Client: The target is homoserine dehydrogenase from Desulfovibrio.

Target sequence: MAIVGLGRVGTFFLERLLKHANEGIRITAVVEMRDTPGKLRAQEEGIPIYTLGELSDHSENLDLIFELTGSLNVRAQLKSDLALAGNSRTIVVPETVAHVISCLLGEGCLPDVHPDKGF

Starting minibinder: GLSTPESRAEFREEERRFNAVMAARRRLLLESLDELAAQGNSPSVRAFLRNIYRIFMKRRAEKLRALEARFAQ

Co-folded model of the target and the binder:
Amino acid sequence: MAIVGLGRVGTFFLERLLKHANEGIRITAVVEMRDTPGKLRAQEEGIPIYTLGELSDHSENLDLIFELTGSLNVRAQLKSDLALAGNSRTIVVPETVAHVISCLLGEGCLPDVHPDKGF
Amino acid sequence: GLSTPESRAEFREEERRFNAVMAARRRLLLESLDELAAQGNSPSVRAFLRNIYRIFMKRRAEKLRALEARFAQ
């Protein structure tokens, strides 16, 4: 799977997934042009950093792309690039799904009903 | 710990609250996973969805054991 955008949301998602890397979750590429904490973490983990165009060129081996920039233009560009590559298989996942997954795999993302009990 | 009626009642109440919270969180997770599956259902997508659900259930079990341990003192 790949992550497009490692701002606040994308960095949070990356870090949550990396905590479970031994459990069948594999991040094979990220797209981030700025020097964000998530980009630095991806570099530390040896995950390739692509441009948006490079990601589309390597999309034949991707089933999932989490588009987390919050930019409708980036999302539209990514979908257009996949279509031009003849790729109808790769799913562009919305940010809301990534946010729910991140929150439920970790701690402190949703308000605890019982904060003294950790749930 | 669980030797008195009061301690058992307190544990049962906290367990009930825990189950309600986890059921609500499970529903949110399943709704999100169903949305993803509706966009595509390749073997790799199904494996990803299965792994996310398994991790959630593993963490739920860990939290329940921690709750039980607090009342076993």

Consultant: All structures and mutation effects here are computed predictions, not measurements.

Client: The binder's F56 rests against target L104. Could F56L cost the starting design some grip?

Consultant: Yes, the predicted grip loosens. No reliable pose emerges, so it is only a guess that leucine is too small to replace the ring. The start remains the working design.

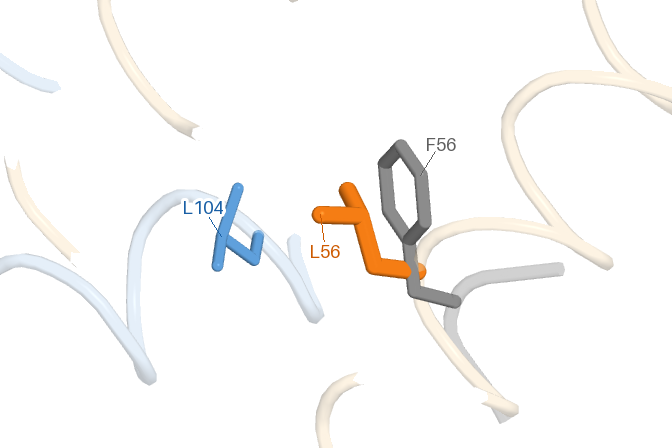
F56L beside target L104, with the old side chain gray, the new one orange and the target blue. Throughout, dashed lines are the polar contacts of just the one model drawn; a bond that most other predictions lack is treated as absent in the text.

Client: Binder R17 touches target H114, and V21 touches target V113 and F119. How should R17E/V21Y rank against the working design?

Consultant: Below it in predicted binding. The mutant's placement is uncertain, and the pair cannot separate charge reversal from added bulk.

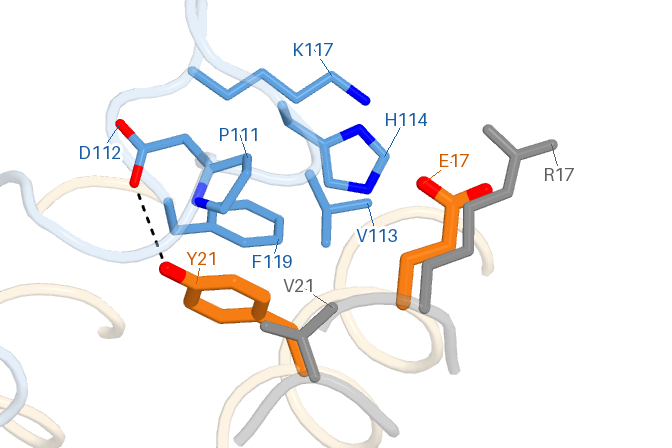
R17E/V21Y near target V113, H114, K117 and F119.

Client: S44, on the binder's second helix, hydrogen-bonds to target D63. If S44G were the only difference, would binding stay the same?

Consultant: No, it is predicted to increase greatly, and S44G enters the working design. Glycine only grazes target D63 and L64, while binder S42 takes up a hydrogen bond to D63. Removing the side chain may let this end of the helix settle better.

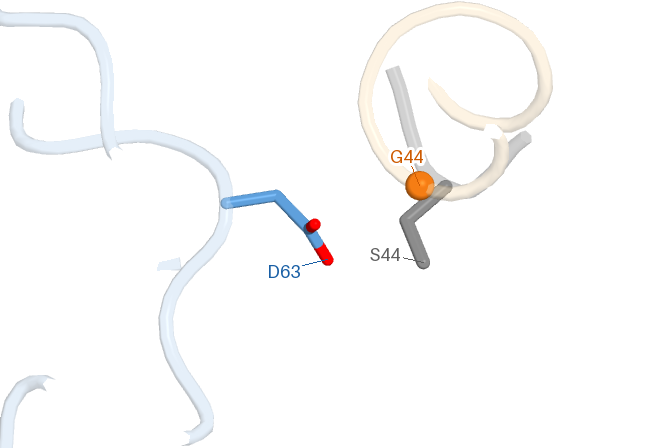
S44G beside target D63.

Client: Next to that lightly touching glycine, binder V45 meets target D63, L64 and I91. Does G44R/V45L help, hurt or do nothing?

Consultant: It hurts predicted binding badly. The binder shifts, L45 meets target L64 and V93, and R44 lies against target D63, near the positive R89. Binder S42 loses its hydrogen bond. Repulsion or crowding could be responsible.

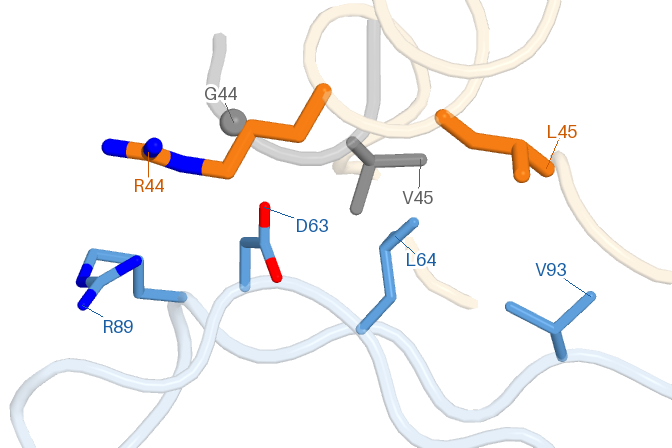
G44R/V45L near target D63, L64, R89 and V93, with the old binder laid onto the new pose.

Client: Binder S32 touches target V100, while R59 hydrogen-bonds to the target's L105 backbone and salt-bridges its E107. What's the verdict on S32K/R59F?

Consultant: Favorable: predicted binding improves greatly, and both are kept. K32 spans target V97, V100 and I101, F59 covers target L105, G106 and E107, and binder K63 now pairs with E107. Broader nonpolar packing probably helps, though neither mutation can take sole credit.

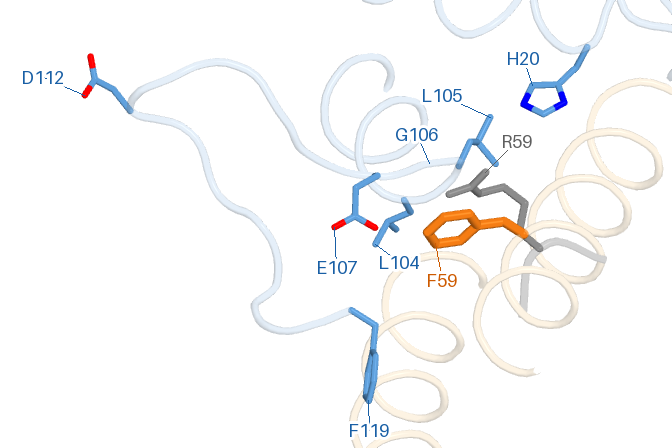
R59F beside target L105, G106 and E107.

Client: The binder's I55 sits among target H20, E23, I25 and L105. What's the binding verdict on I55H?

Consultant: Unfavorable: much weaker predicted binding. Histidine hydrogen-bonds to the target's H20 backbone and touches A21, but leaves I25 and L105. Binder K58 also loses its salt bridge to target E23. The new bond apparently cannot repay those losses.

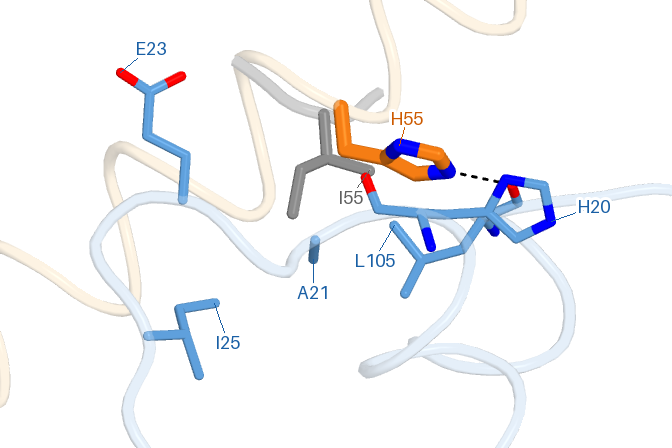
I55H among target H20, A21, E23, I25 and L105.

Client: Could I55Q, replacing the same packed isoleucine, cost some grip?

Consultant: Yes, the modelled grip loosens sharply. Glutamine makes the same backbone bond and likewise gives up target I25 and L105. Two polar replacements faring alike suggest that this spot needs a hydrophobic side chain.

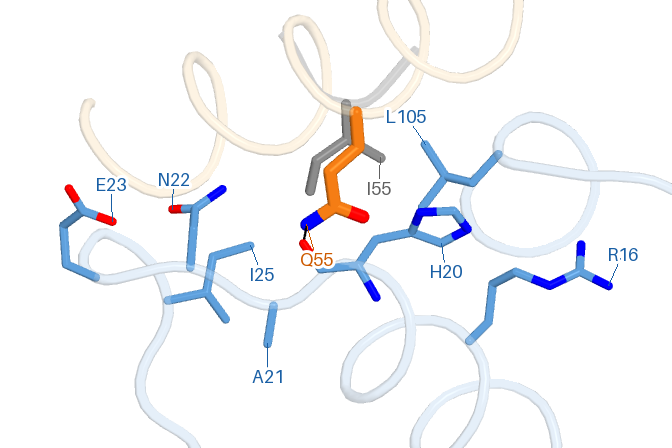
I55Q among target H20, E23, I25 and L105.

Client: Binder L28 contacts target V100 and L104, and F59 lies along target L105 to E107. Where does L28W/F59H rank?

Consultant: Below the working design in predicted binding. W28 keeps leucine's partners. H59 hydrogen-bonds to target H20 and the L105 backbone but leaves G106 and E107. That lost coverage may matter, as may tryptophan's bulk.

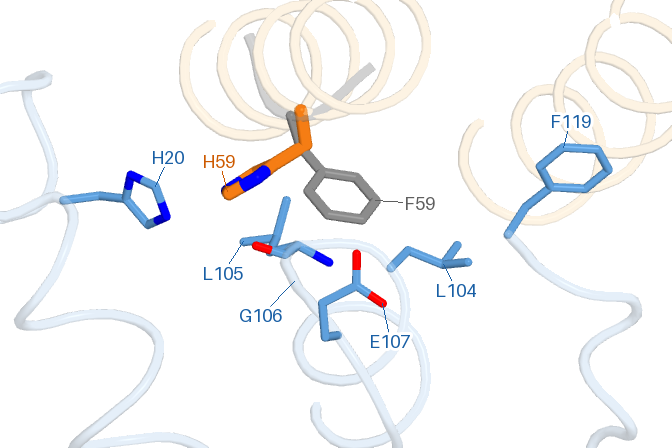
F59H near target H20, L105, G106 and E107.

Client: Binder F48 nestles among target M1, I25, L64 and F66. With L28V/F48L, which also shortens the residue facing target V100 and L104, would binding stay the same?

Consultant: No, it is expected to fall steeply. There is no dependable pose to inspect, but shrinking both side chains plausibly leaves hydrophobic surface poorly covered.

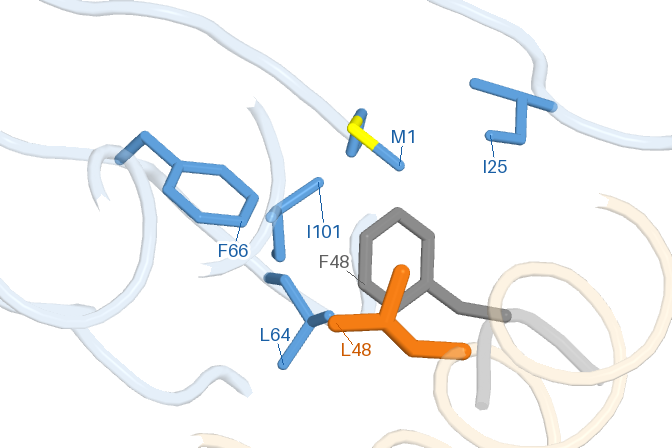
F48L among target M1, I25, L64 and F66.

Client: In the working design, R17 leans on target F119. How would you rate R17K?

Consultant: Neutral for predicted binding, so arginine stays. Lysine makes no lasting contact with the target, suggesting that this bit of packing is dispensable.

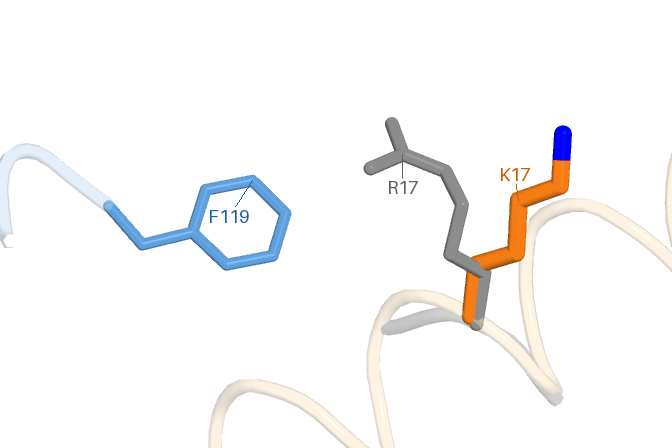
R17K near target F119.

Client: What's the verdict on G44H/F59Y, changing the glycine near target D63 and the ring over target L105 to E107?

Consultant: Unfavorable, with far weaker predicted binding. H44 presses on target D63, while Y59 retains target L105 and G106 but loses E107. Both mutants that enlarge G44 fare badly, which hints at crowding, but each carries a second mutation.

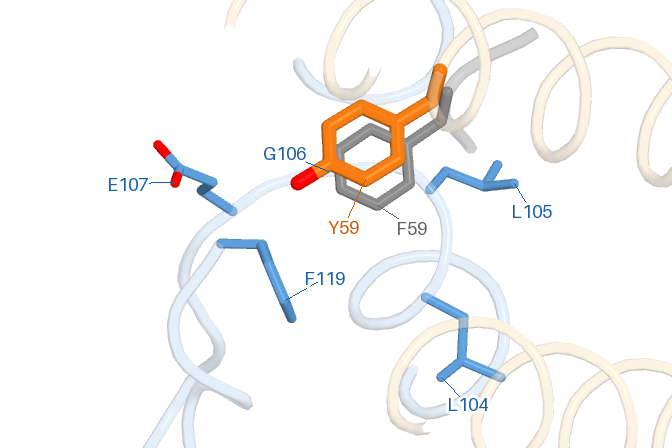
F59Y beside target L105, G106 and E107.

Client: Binder K32 stretches across target V97, V100 and I101. What's the binding verdict on K32M?

Consultant: Unfavorable: computed binding is much weaker. Methionine touches the same residues, and although binder S42 loses touch with target R89, the contacts don't explain so large a drop.

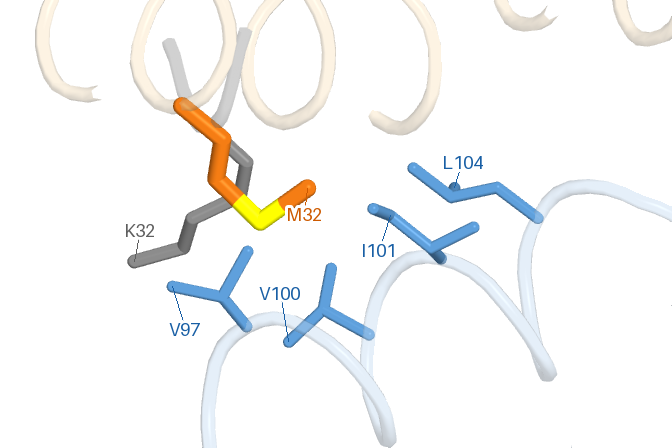
K32M against target V97, V100 and I101.

Client: Could F48Y, adding a hydroxyl to the ring among target M1, I25, L64 and F66, cost some grip?

Consultant: Yes, the predicted grip loosens. Tyrosine hydrogen-bonds to the target backbone at M1 and R26 but loses F66, and binder I52 parts from target I25. Accommodating the hydroxyl seems to disturb the hydrophobic packing.

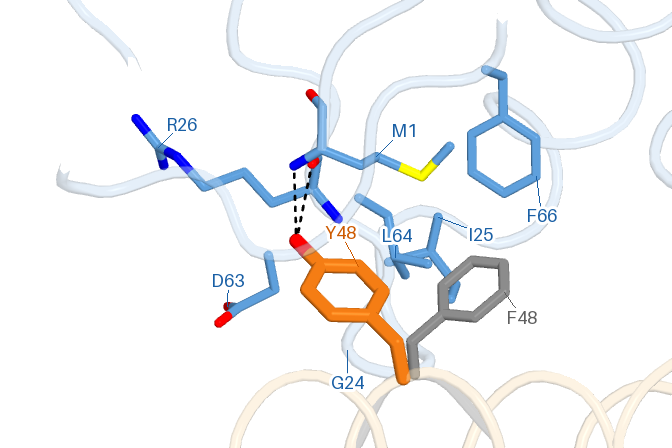
F48Y among target M1, I25, R26, L64 and F66.

Client: L36, on the binder's first helix, touches target I91, V93 and V97. How should L36I rank?

Consultant: Above the working design in predicted binding, so it is carried forward. Isoleucine keeps target V93 and V97 but drops I91, while distant binder L67 gains target F119. Branching nearer the backbone may fit better, though the contacts offer no clear reason.

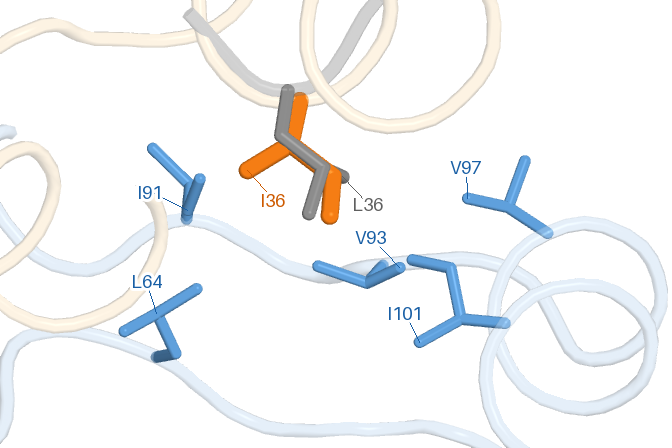
L36I near target I91, V93 and V97.

Client: Binder I52 fits against target I25, I101 and L105. With I52F alone, would binding remain the same?

Consultant: No, it is predicted to decrease. The ring keeps those partners and adds target F66, but binder E14 and R17 lose contacts with the target's K117, H114 and F119. Extra bulk here may unsettle that end of the interface.

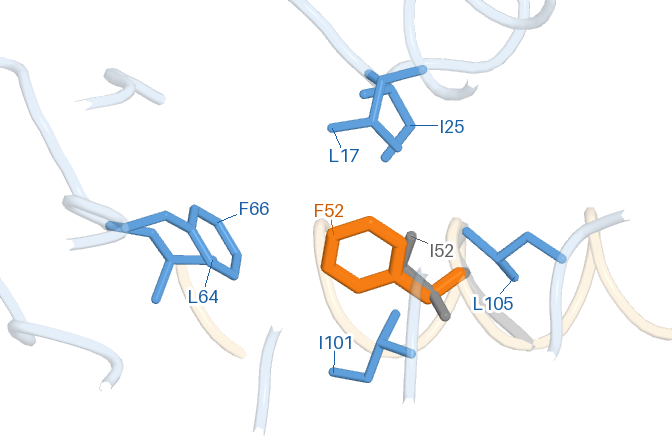
I52F among target I25, F66, I101 and L105.

Client: Binder V21 still touches target V113 and F119. Is V21Y by itself helpful, harmful or neutral?

Consultant: Neutral in the prediction, so valine stays. Tyrosine keeps both partners. This points to R17E as the likelier problem in the earlier pair, although the working design has since changed.

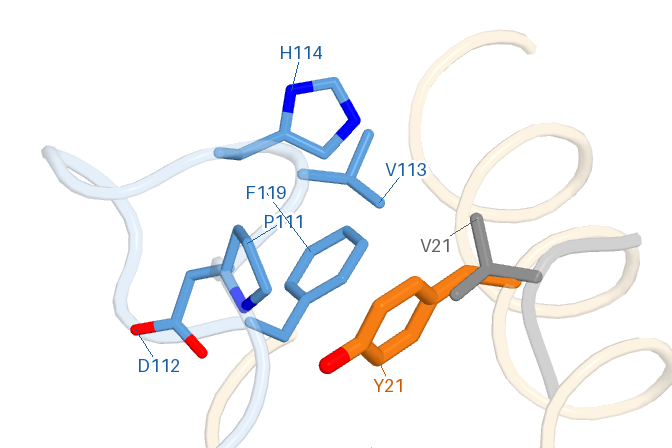
V21Y beside target V113 and F119.

Client: Binder N51 hydrogen-bonds to the target backbone at E23 and G24. What's the verdict on N51W?

Consultant: Unfavorable, with much weaker modelled binding. The pose shifts, and tryptophan bonds to target E23 and lies against I25, I101 and L105, the patch binder I52 covers in the working design. The G24 bond disappears, so asparagine probably helps keep the helix aligned.

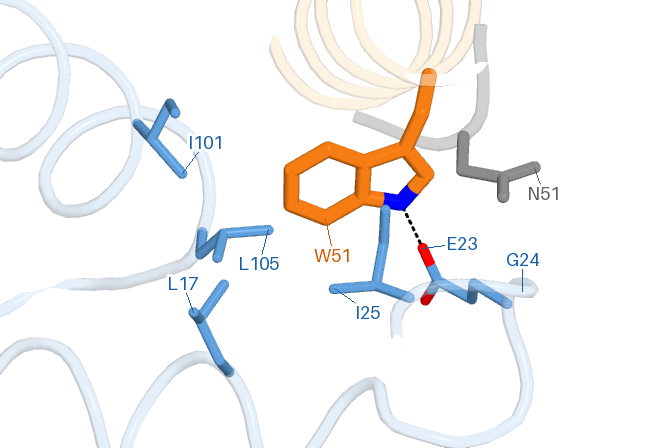
N51W near target E23, G24, I25, I101 and L105.

Client: Which design ranks best overall?

Consultant: S32K/L36I/S44G/R59F, with a confidently modelled interface and far better predicted binding than the start.

Its sequence: GLSTPESRAEFREEERRFNAVMAARRRLLLEKLDEIAAQGNSPGVRAFLRNIYRIFMKFRAEKLRALEARFAQ

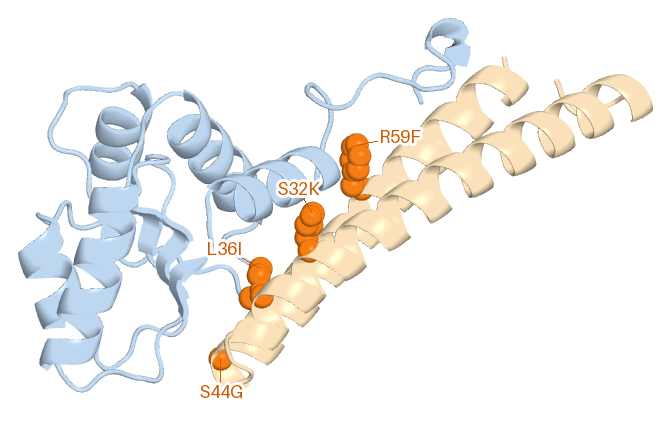
The whole final complex, with the target pale blue, the binder pale orange and side chains that differ from the start as orange spheres.

Client: What does this target want from a binder?

Consultant: The predictions favor closely fitted nonpolar packing. On the binder's second helix, that means F48 against target L64 and F66, I52 and I55 against target I25 and L105, and F56 against target L104. On the first, they favor I36 by target V93 and V97, and lysine over methionine at 32. They also prefer glycine at 44, beside target D63, and N51 bonding to the target's loop backbone. Binder F59 appears to suit target L105 to E107, though it never changes alone.

Binder position 17 tolerates lysine, and 21 tolerates tyrosine. The predictions argue against polar residues at 55, a hydroxyl at 48, large rings at 51 or 52, leucine at 56 and probably bulk at 44. A new hydrogen bond appears to be a poor trade when it costs hydrophobic packing.